Q: A phenylalanine on one of the target's loops has binder side chains gathered around it. The target is chemokine (C-C motif) ligand 33, duplicate 3 precursor, from Cypriniformes, possibly just one domain of it, and the design is a 94-residue minibinder.

Target sequence: MRASSVFLLLGLTVLMAWTSEAQPAIPEPCCFNFIDFPIPANKVVSAVRTVSRCAVKGIVVTTPRTQFCVKPDEDWIKPIMEKQQ

Starting binder: NKKAKKKIMKLIKKAKVDLFVKILDMPLNEDDGLPPGHVSEKDFREFLKEFRKAYKAVLKEAKKEGSKELMKLVEKEFAKMFVMFMPILFPPNQ

Predicted starting complex, target first:
Amino acid sequence: MRASSVFLLLGLTVLMAWTSEAQPAIPEPCCFNFIDFPIPANKVVSAVRTVSRCAVKGIVVTTPRTQFCVKPDEDWIKPIMEKQQ
Amino acid sequence: NKKAKKKIMKLIKKAKVDLFVKILDMPLNEDDGLPPGHVSEKDFREFLKEFRKAYKAVLKEAKKEGSKELMKLVEKEFAKMFVMFMPILFPPNQ
């Protein structure tokens, strides 16, 4: 086995590991798809704003079955957000 | 024509709410080998019945307006709605 080939393979593996470790994990959840209709407030378990690092601001709504995203400017979500202060 | 479109879009929005609430009220099955969060075949068939019923109701209203464009709009909006609901009914792994 030639020593130059070993260094090349080691360099590639280190580079791949470096780039993987250098990227911070994007906090879950971020929102990419939004519903455009209201749901009854009594179906909402929690509603949490996405972190500032997310590309688009959103509100993650949790229900017993699923999570989904709501745009922060929706009128129906504002009272729900206020109650969770 | 603009009034009719607004009426039809309002009916479509109501259908979205009603169908989504039905999805949220479906039981979480904990057994029977289904992937996590997936609805049963029985619950999915019942949802399809309700979806088709809502579609037919709104399409009937669009037909009363006599507009082929409104009927096509209803079809397009319900197709988009179905696509939006599928990953909620059958969540992907991850």
């Amino acid at each position: 086995m030639r020593a130059s080939s070993v260094f090349l393979l080691l360099g590639l593996t280190v580079l791949m590991a470096w780039t993987s470790e250098a990227q911070p994990a994007i906090p879950e959840p971020c929102c990419f798809n939004f519903i455009d209709f209201p749901i009854p407030a009594n179906k909402v378990v929690s509603a949490v704003r996405t972190v500032s690092r997310c590309a688009v601001k959103g509100i993650v709504v949790t229900t017993p079955r699923t999570q989904f995203c709501v745009k922060p400017d929706e009128d129906w979500i504002k009272p729900i957000m206020e109650k969770q202060q | 024509n603009k009034k009719a479109k607004k009426k039809i879009m309002k009916l479509i929005k109501k259908a979205k709410v009603d169908l989504f609430v039905k999805i949220l009220d479906m039981p979480l099955n904990e057994d029977d080998g289904l992937p996590p969060g997936h609805v049963s075949e029985k619950d999915f068939r019942e949802f399809l019945k309700e979806f088709r019923k809502a579609y037919k109701a709104v399409l009937k209203e669009a037909k009363k307006e006599g507009s082929k464009e409104l009927m096509k709009l209803v079809e397009k909006e319900f197709a988009k709605m179905f696509v939006m609901f599928m990953p909620i009914l059958f969540p992907p792994n991850q």

How do the two fit together?

A: That phenylalanine is target F37, and it touches K13, K16, V17 and F20 on the binder's first helix and M84 on its third. The first helix continues past target P38, I39 and P40 to K43, and the binder loop that follows offers backbone hydrogen bonds to target R65. These structures and all the binding effects are computed rather than measured, however plausible they look. Each step mutates the best design so far, called the parent.

Q: What does M84L do, in the binder's third helix?

A: Predicted binding is about the same, so the parent stays. Leucine keeps the methionine's contact with target F37 and also reaches target I35. One hydrophobic side chain seems to stand in for the other, with no evident benefit from the added contact.

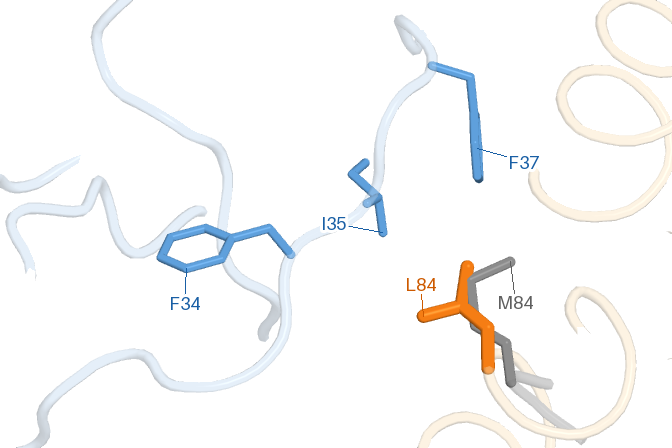
Binder mutation M84L, with the old side chain in gray, the new one in orange, and target F34, I35 and F37 in blue. In every panel, a dashed line is a polar contact in that particular model; the text follows the consensus of the predictions, so the two can differ.

Q: How about I23E+G37Y, in the first helix and the loop after it?

A: It scores far below the parent. Binder I23 only grazes target R65, while the backbone of binder G37 hydrogen-bonds to that arginine. The variant has no reliable pose to inspect. Glycine allows backbone shapes that tyrosine resists, so the loop may be distorted, but the mutations can't be judged separately.

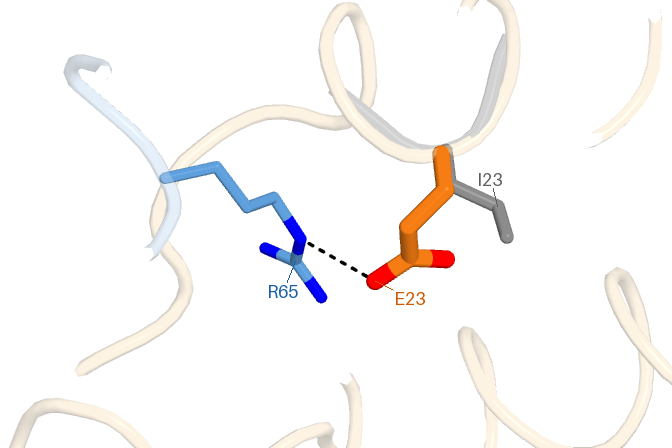
The binder's I23E mutation beside target R65.

Q: And K16G+L24A, both in the first helix?

A: Predicted binding is much weaker. In the parent, K16 forms a salt bridge with target D36 and lies against F37, and binder L24 rests on target K43 and T63. The variant can't be placed with confidence. Both mutations strip away contacting atoms, and glycine also tends to loosen a helix, so either could be responsible.

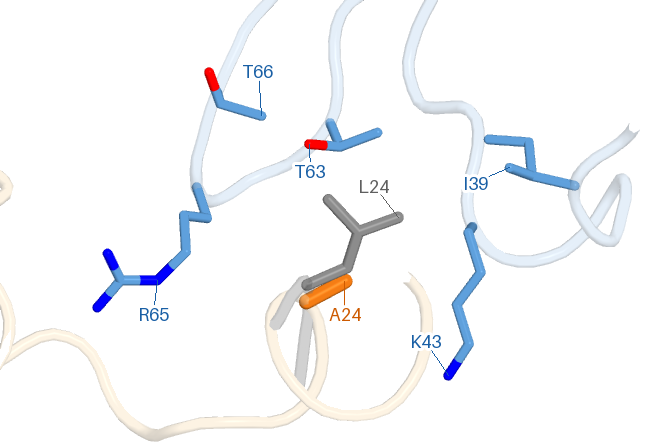
L24A laid onto the parent's pose, with target I39, K43, T63, R65 and T66.

Q: What happens with the neighboring pair L24V+D25K?

A: This step lands far below the parent. Binder D25 pairs with the positive charge of target K43, and a lysine there would turn attraction into repulsion. Valine, meanwhile, is shorter than the leucine that reaches target K43 and T63. With no trustworthy pose for the variant, both explanations remain inferences.

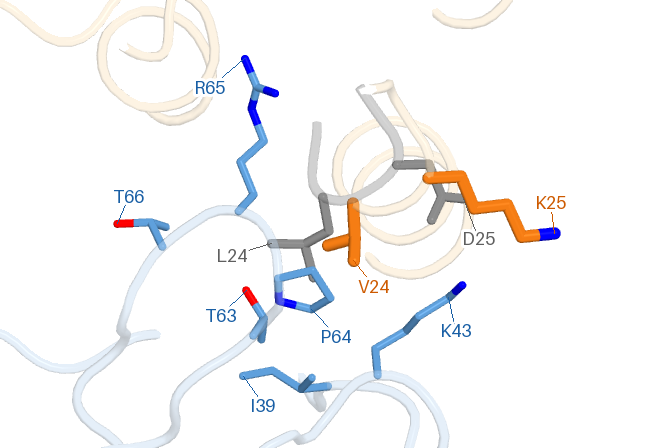
L24V+D25K among target I39, K43, T63, P64, R65 and T66.

Q: Where does I23R+L24I come out?

A: Its predicted binding is far weaker, and no dependable pose emerges. Arginine would put a positive charge near target R65, which binder I23 only brushes. Isoleucine is as large as leucine but branches closer to the backbone, so it may fit differently against target K43 and T63. Neither effect is isolated here.

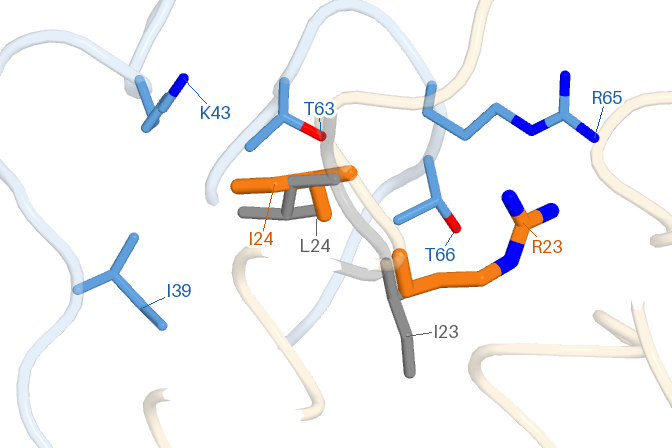
I23R+L24I shown with target I39, K43, T63, R65 and T66.

Q: What about K16N+M26K, in the first helix and the loop?

A: The pair scores far below the parent. Neutral asparagine can't reproduce the salt bridge from binder K16 to target D36. Binder M26 holds target R65 through its backbone, which lysine could do in principle, though its charge may repel the arginine. The variant's placement is too uncertain to confirm either idea.

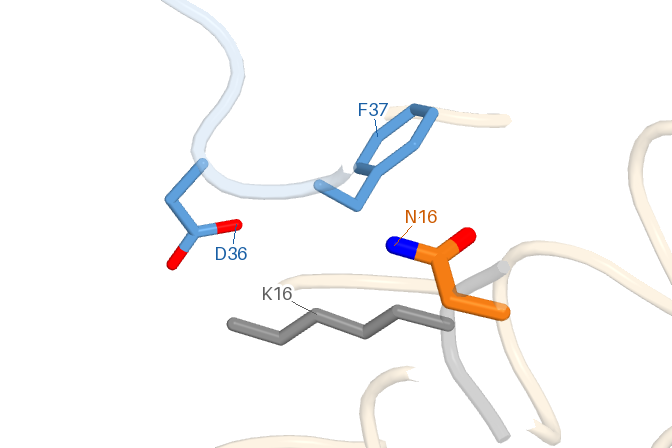
Binder K16N next to target D36 and F37.

Q: What does L24T do alone?

A: Predicted binding is weaker. Threonine still touches target K43 but loses the leucine's contact with target T63, and the pose shifts, bringing binder K13 against target P38. This single mutation shows that position 24 matters in its own right. A short, polar, branched side chain probably fills the space less well than leucine.

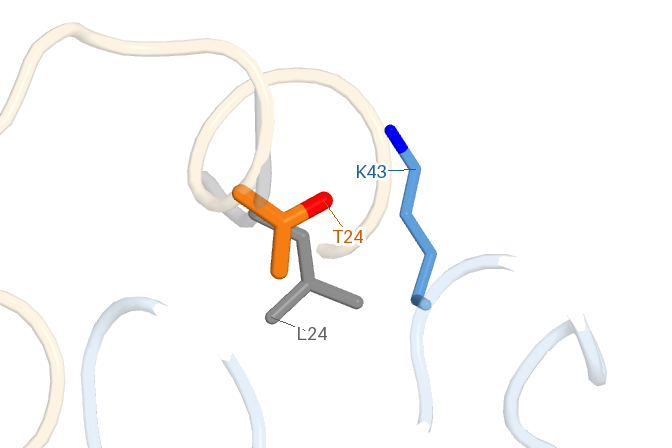
L24T and target K43, with the old binder laid onto the new pose.

Q: And V21A+L24A, a helical turn apart?

A: It scores below the parent. Binder V21 covers target P40, and binder L24 meets target K43 and T63. Alanines would leave less hydrophobic surface for both patches, although there is no convincing pose to show it. The result agrees with L24T but says little about V21 alone.

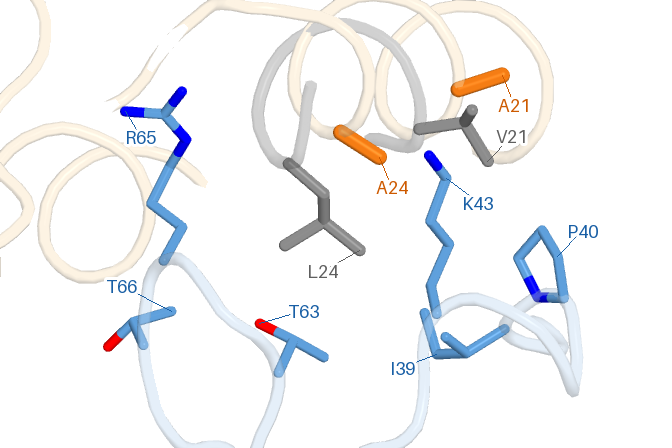
V21A+L24A with target I39, P40, K43, T63, R65 and T66.

Q: How does F20M fare, on the same helix?

A: It weakens predicted binding. Binder F20 sits in a hydrophobic cluster of target F37, I39 and F68. Methionine keeps the aromatic partners but loses I39, and a new contact between binder I88 and target F68 doesn't make up the difference. A broad, rigid ring seems to span this patch better than a flexible chain.

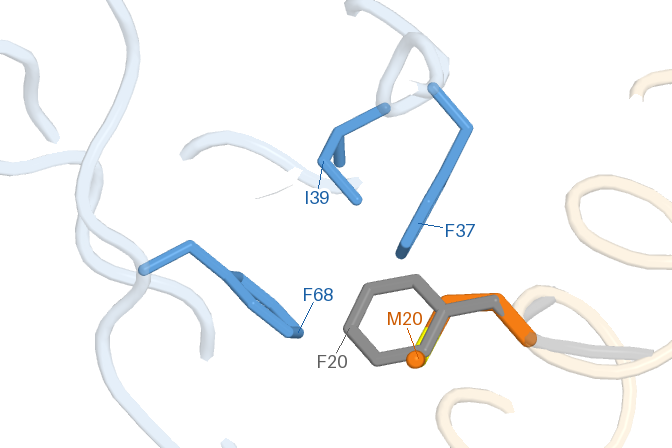
F20M against target F37, I39 and F68, with the old binder overlaid on the new pose.

Q: What comes of V17A+L28H, in the first helix and the loop?

A: The design scores about level with the parent and isn't kept. Alanine at binder 17 retains the valine's contact with target F37 but loses P38. Histidine at binder 28 lies on target R65 as leucine does, and adds packing and a hydrogen bond to the backbone of target P64. A loss and a gain may cancel, or both may be minor.

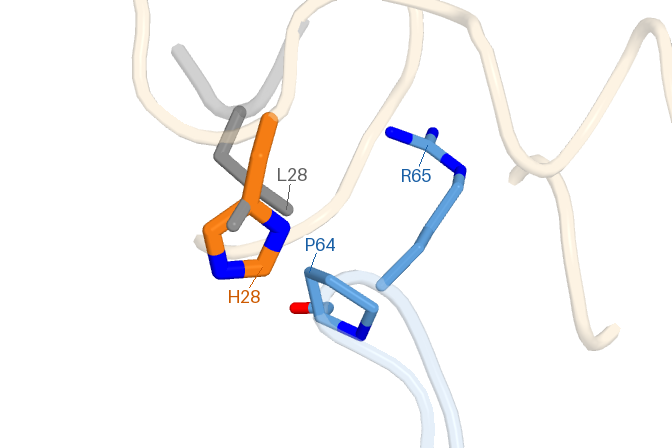
Binder L28H alongside target P64 and R65.

Q: And M84V, back in the third helix?

A: Predicted binding hardly changes. The shorter valine gives up the contact with target F37 and only skims target I35. Taken with M84L, this suggests that binder position 84 contributes little, despite touching the much-contacted phenylalanine.

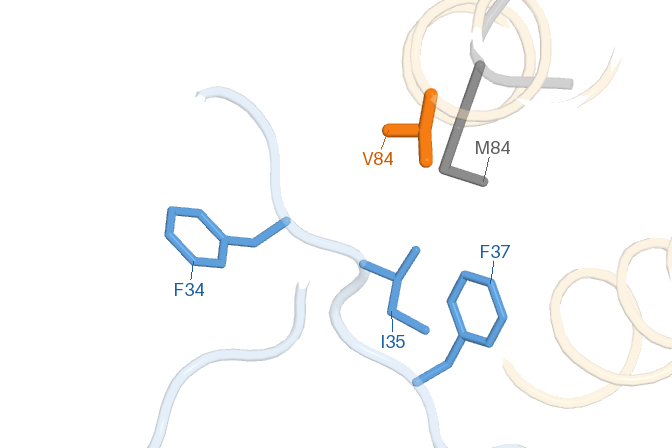
M84V near target F34, I35 and F37.

Q: What about L28A+V39I, both in the binder's loop?

A: It roughly ties with the parent. Alanine loses most of the leucine's contact with target R65, and binder residue 39 only grazes that arginine before and after. Elsewhere, binder F20 and M84 pick up target I35, while binder V17 loses target P38. Side-chain packing from position 28 appears dispensable.

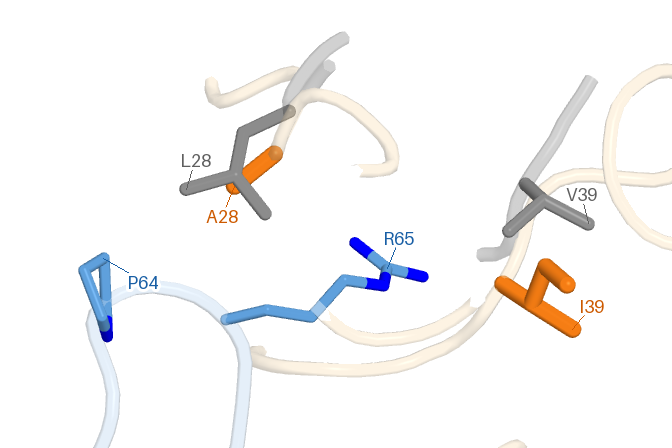
L28A+V39I with target P64 and R65.

Q: What does V39I do by itself?

A: Predicted binding is again about the same. The residue stays at the fringe of target R65, but the pose shifts. Binder F20, M26 and F85 gain contacts with target I35, R65 and F37, respectively. Binder K13 leaves target F37, binder V17 leaves target P38, and binder G37 loses its hydrogen bond to R65. The contacts reshuffle with no apparent net effect.

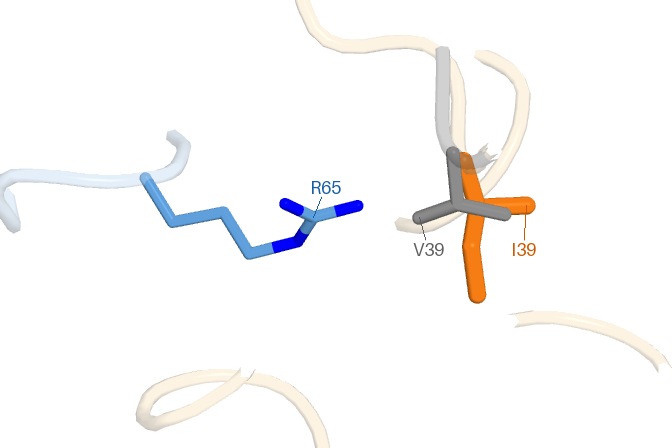
V39I beside target R65, with the old binder superimposed on the new pose.

Q: How does L28P compare?

A: It scores on a par with the parent, which is still the starting design. Proline makes only glancing contact with target R65, where leucine lies against it. Binder F20 and M84 gain target I35 and binder P87 gains target N33, while binder K13 and V17 lose target F37 and P38, respectively. This loop position seems to tolerate even a constrained backbone.

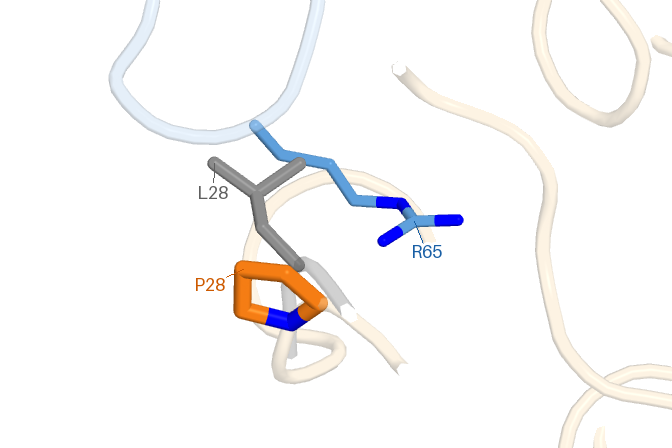
L28P and target R65, with the old binder laid onto the new pose.

Q: What happens with V17T, in the first helix?

A: Predicted binding is much stronger, and this becomes the parent. Valine simply rests against target F37 and P38. Threonine has nearly the same shape but swaps a methyl for a hydroxyl, and it hydrogen-bonds to the backbone of target P38. Binder K13 also gains contact with that proline. Loops often leave backbone carbonyls free to accept a hydrogen bond, so a well-placed donor is the likely source of the gain.

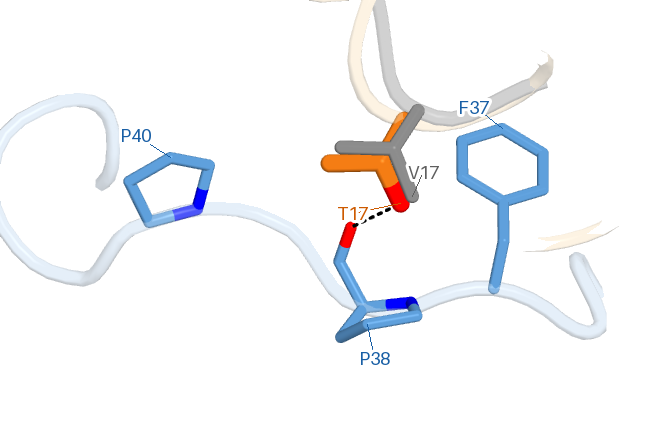
Binder V17T with target F37, P38 and P40.

Q: With T17 in place, what does D25E+F51H do, in the first and second helices?

A: It scores above the parent, and both mutations are carried forward. The salt bridge from binder D25 to target K43 disappears, and glutamate finds no lasting partner on the target. Binder residue 51 has none before or after. Binder T17 gains target P40, binder F20 gains target T63, and binder L24 trades T63 for target P64, while binder K13 leaves target F37 and P38. The helix may settle a little differently, but the contacts don't clearly explain the gain, and neither mutation can take the credit alone.

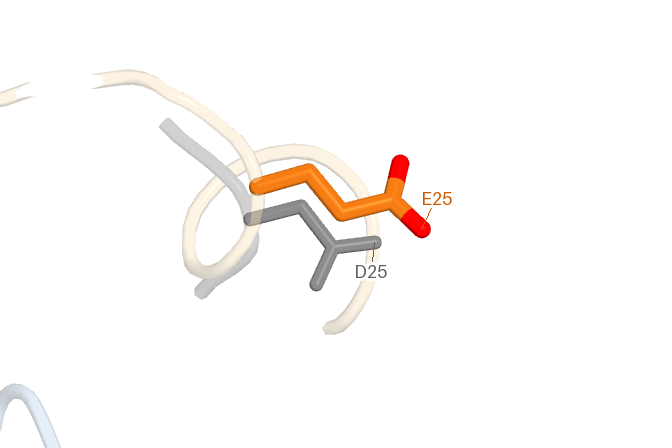
D25E with the old binder laid onto the new pose, and no target residue near enough to draw.

Q: Which design is best overall?

A: The one carrying V17T+D25E+F51H, which scores far above the start and has a confidently predicted interface.

Final binder: NKKAKKKIMKLIKKAKTDLFVKILEMPLNEDDGLPPGHVSEKDFREFLKEHRKAYKAVLKEAKKEGSKELMKLVEKEFAKMFVMFMPILFPPNQ

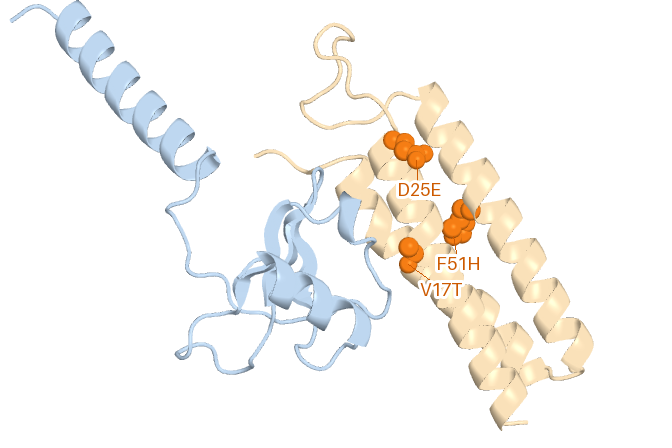
The whole final complex, with the target in pale blue, the binder in pale orange, and the side chains changed by V17T+D25E+F51H as orange spheres.

Q: So what does this target want from a binder?

A: The predictions favor a helix laid along the target's loop from D36 to P40. The clearest preference is for a small hydrogen-bond donor, threonine, at binder position 17, facing the backbone of target P38. They also favor an aromatic ring at binder 20, against target F37, I39 and F68, and leucine at binder 24, beside target K43, P64 and R65. Lysine at binder 16 for target D36, valine at binder 21 for target P40, and backbone hydrogen bonds to target R65 look worth keeping, though that evidence comes from paired mutations.

Binder positions 28, 39 and 84 accept the substitutions tried, and the salt bridge to target K43 isn't essential. The predictions argue against shortening binder L24 or trading F20 for methionine. Less certainly, they disfavor removing the charge of binder K16, putting a bulky residue in place of binder G37, or adding positive charges at binder 23, 25 or 26, close to the target's K43 and R65.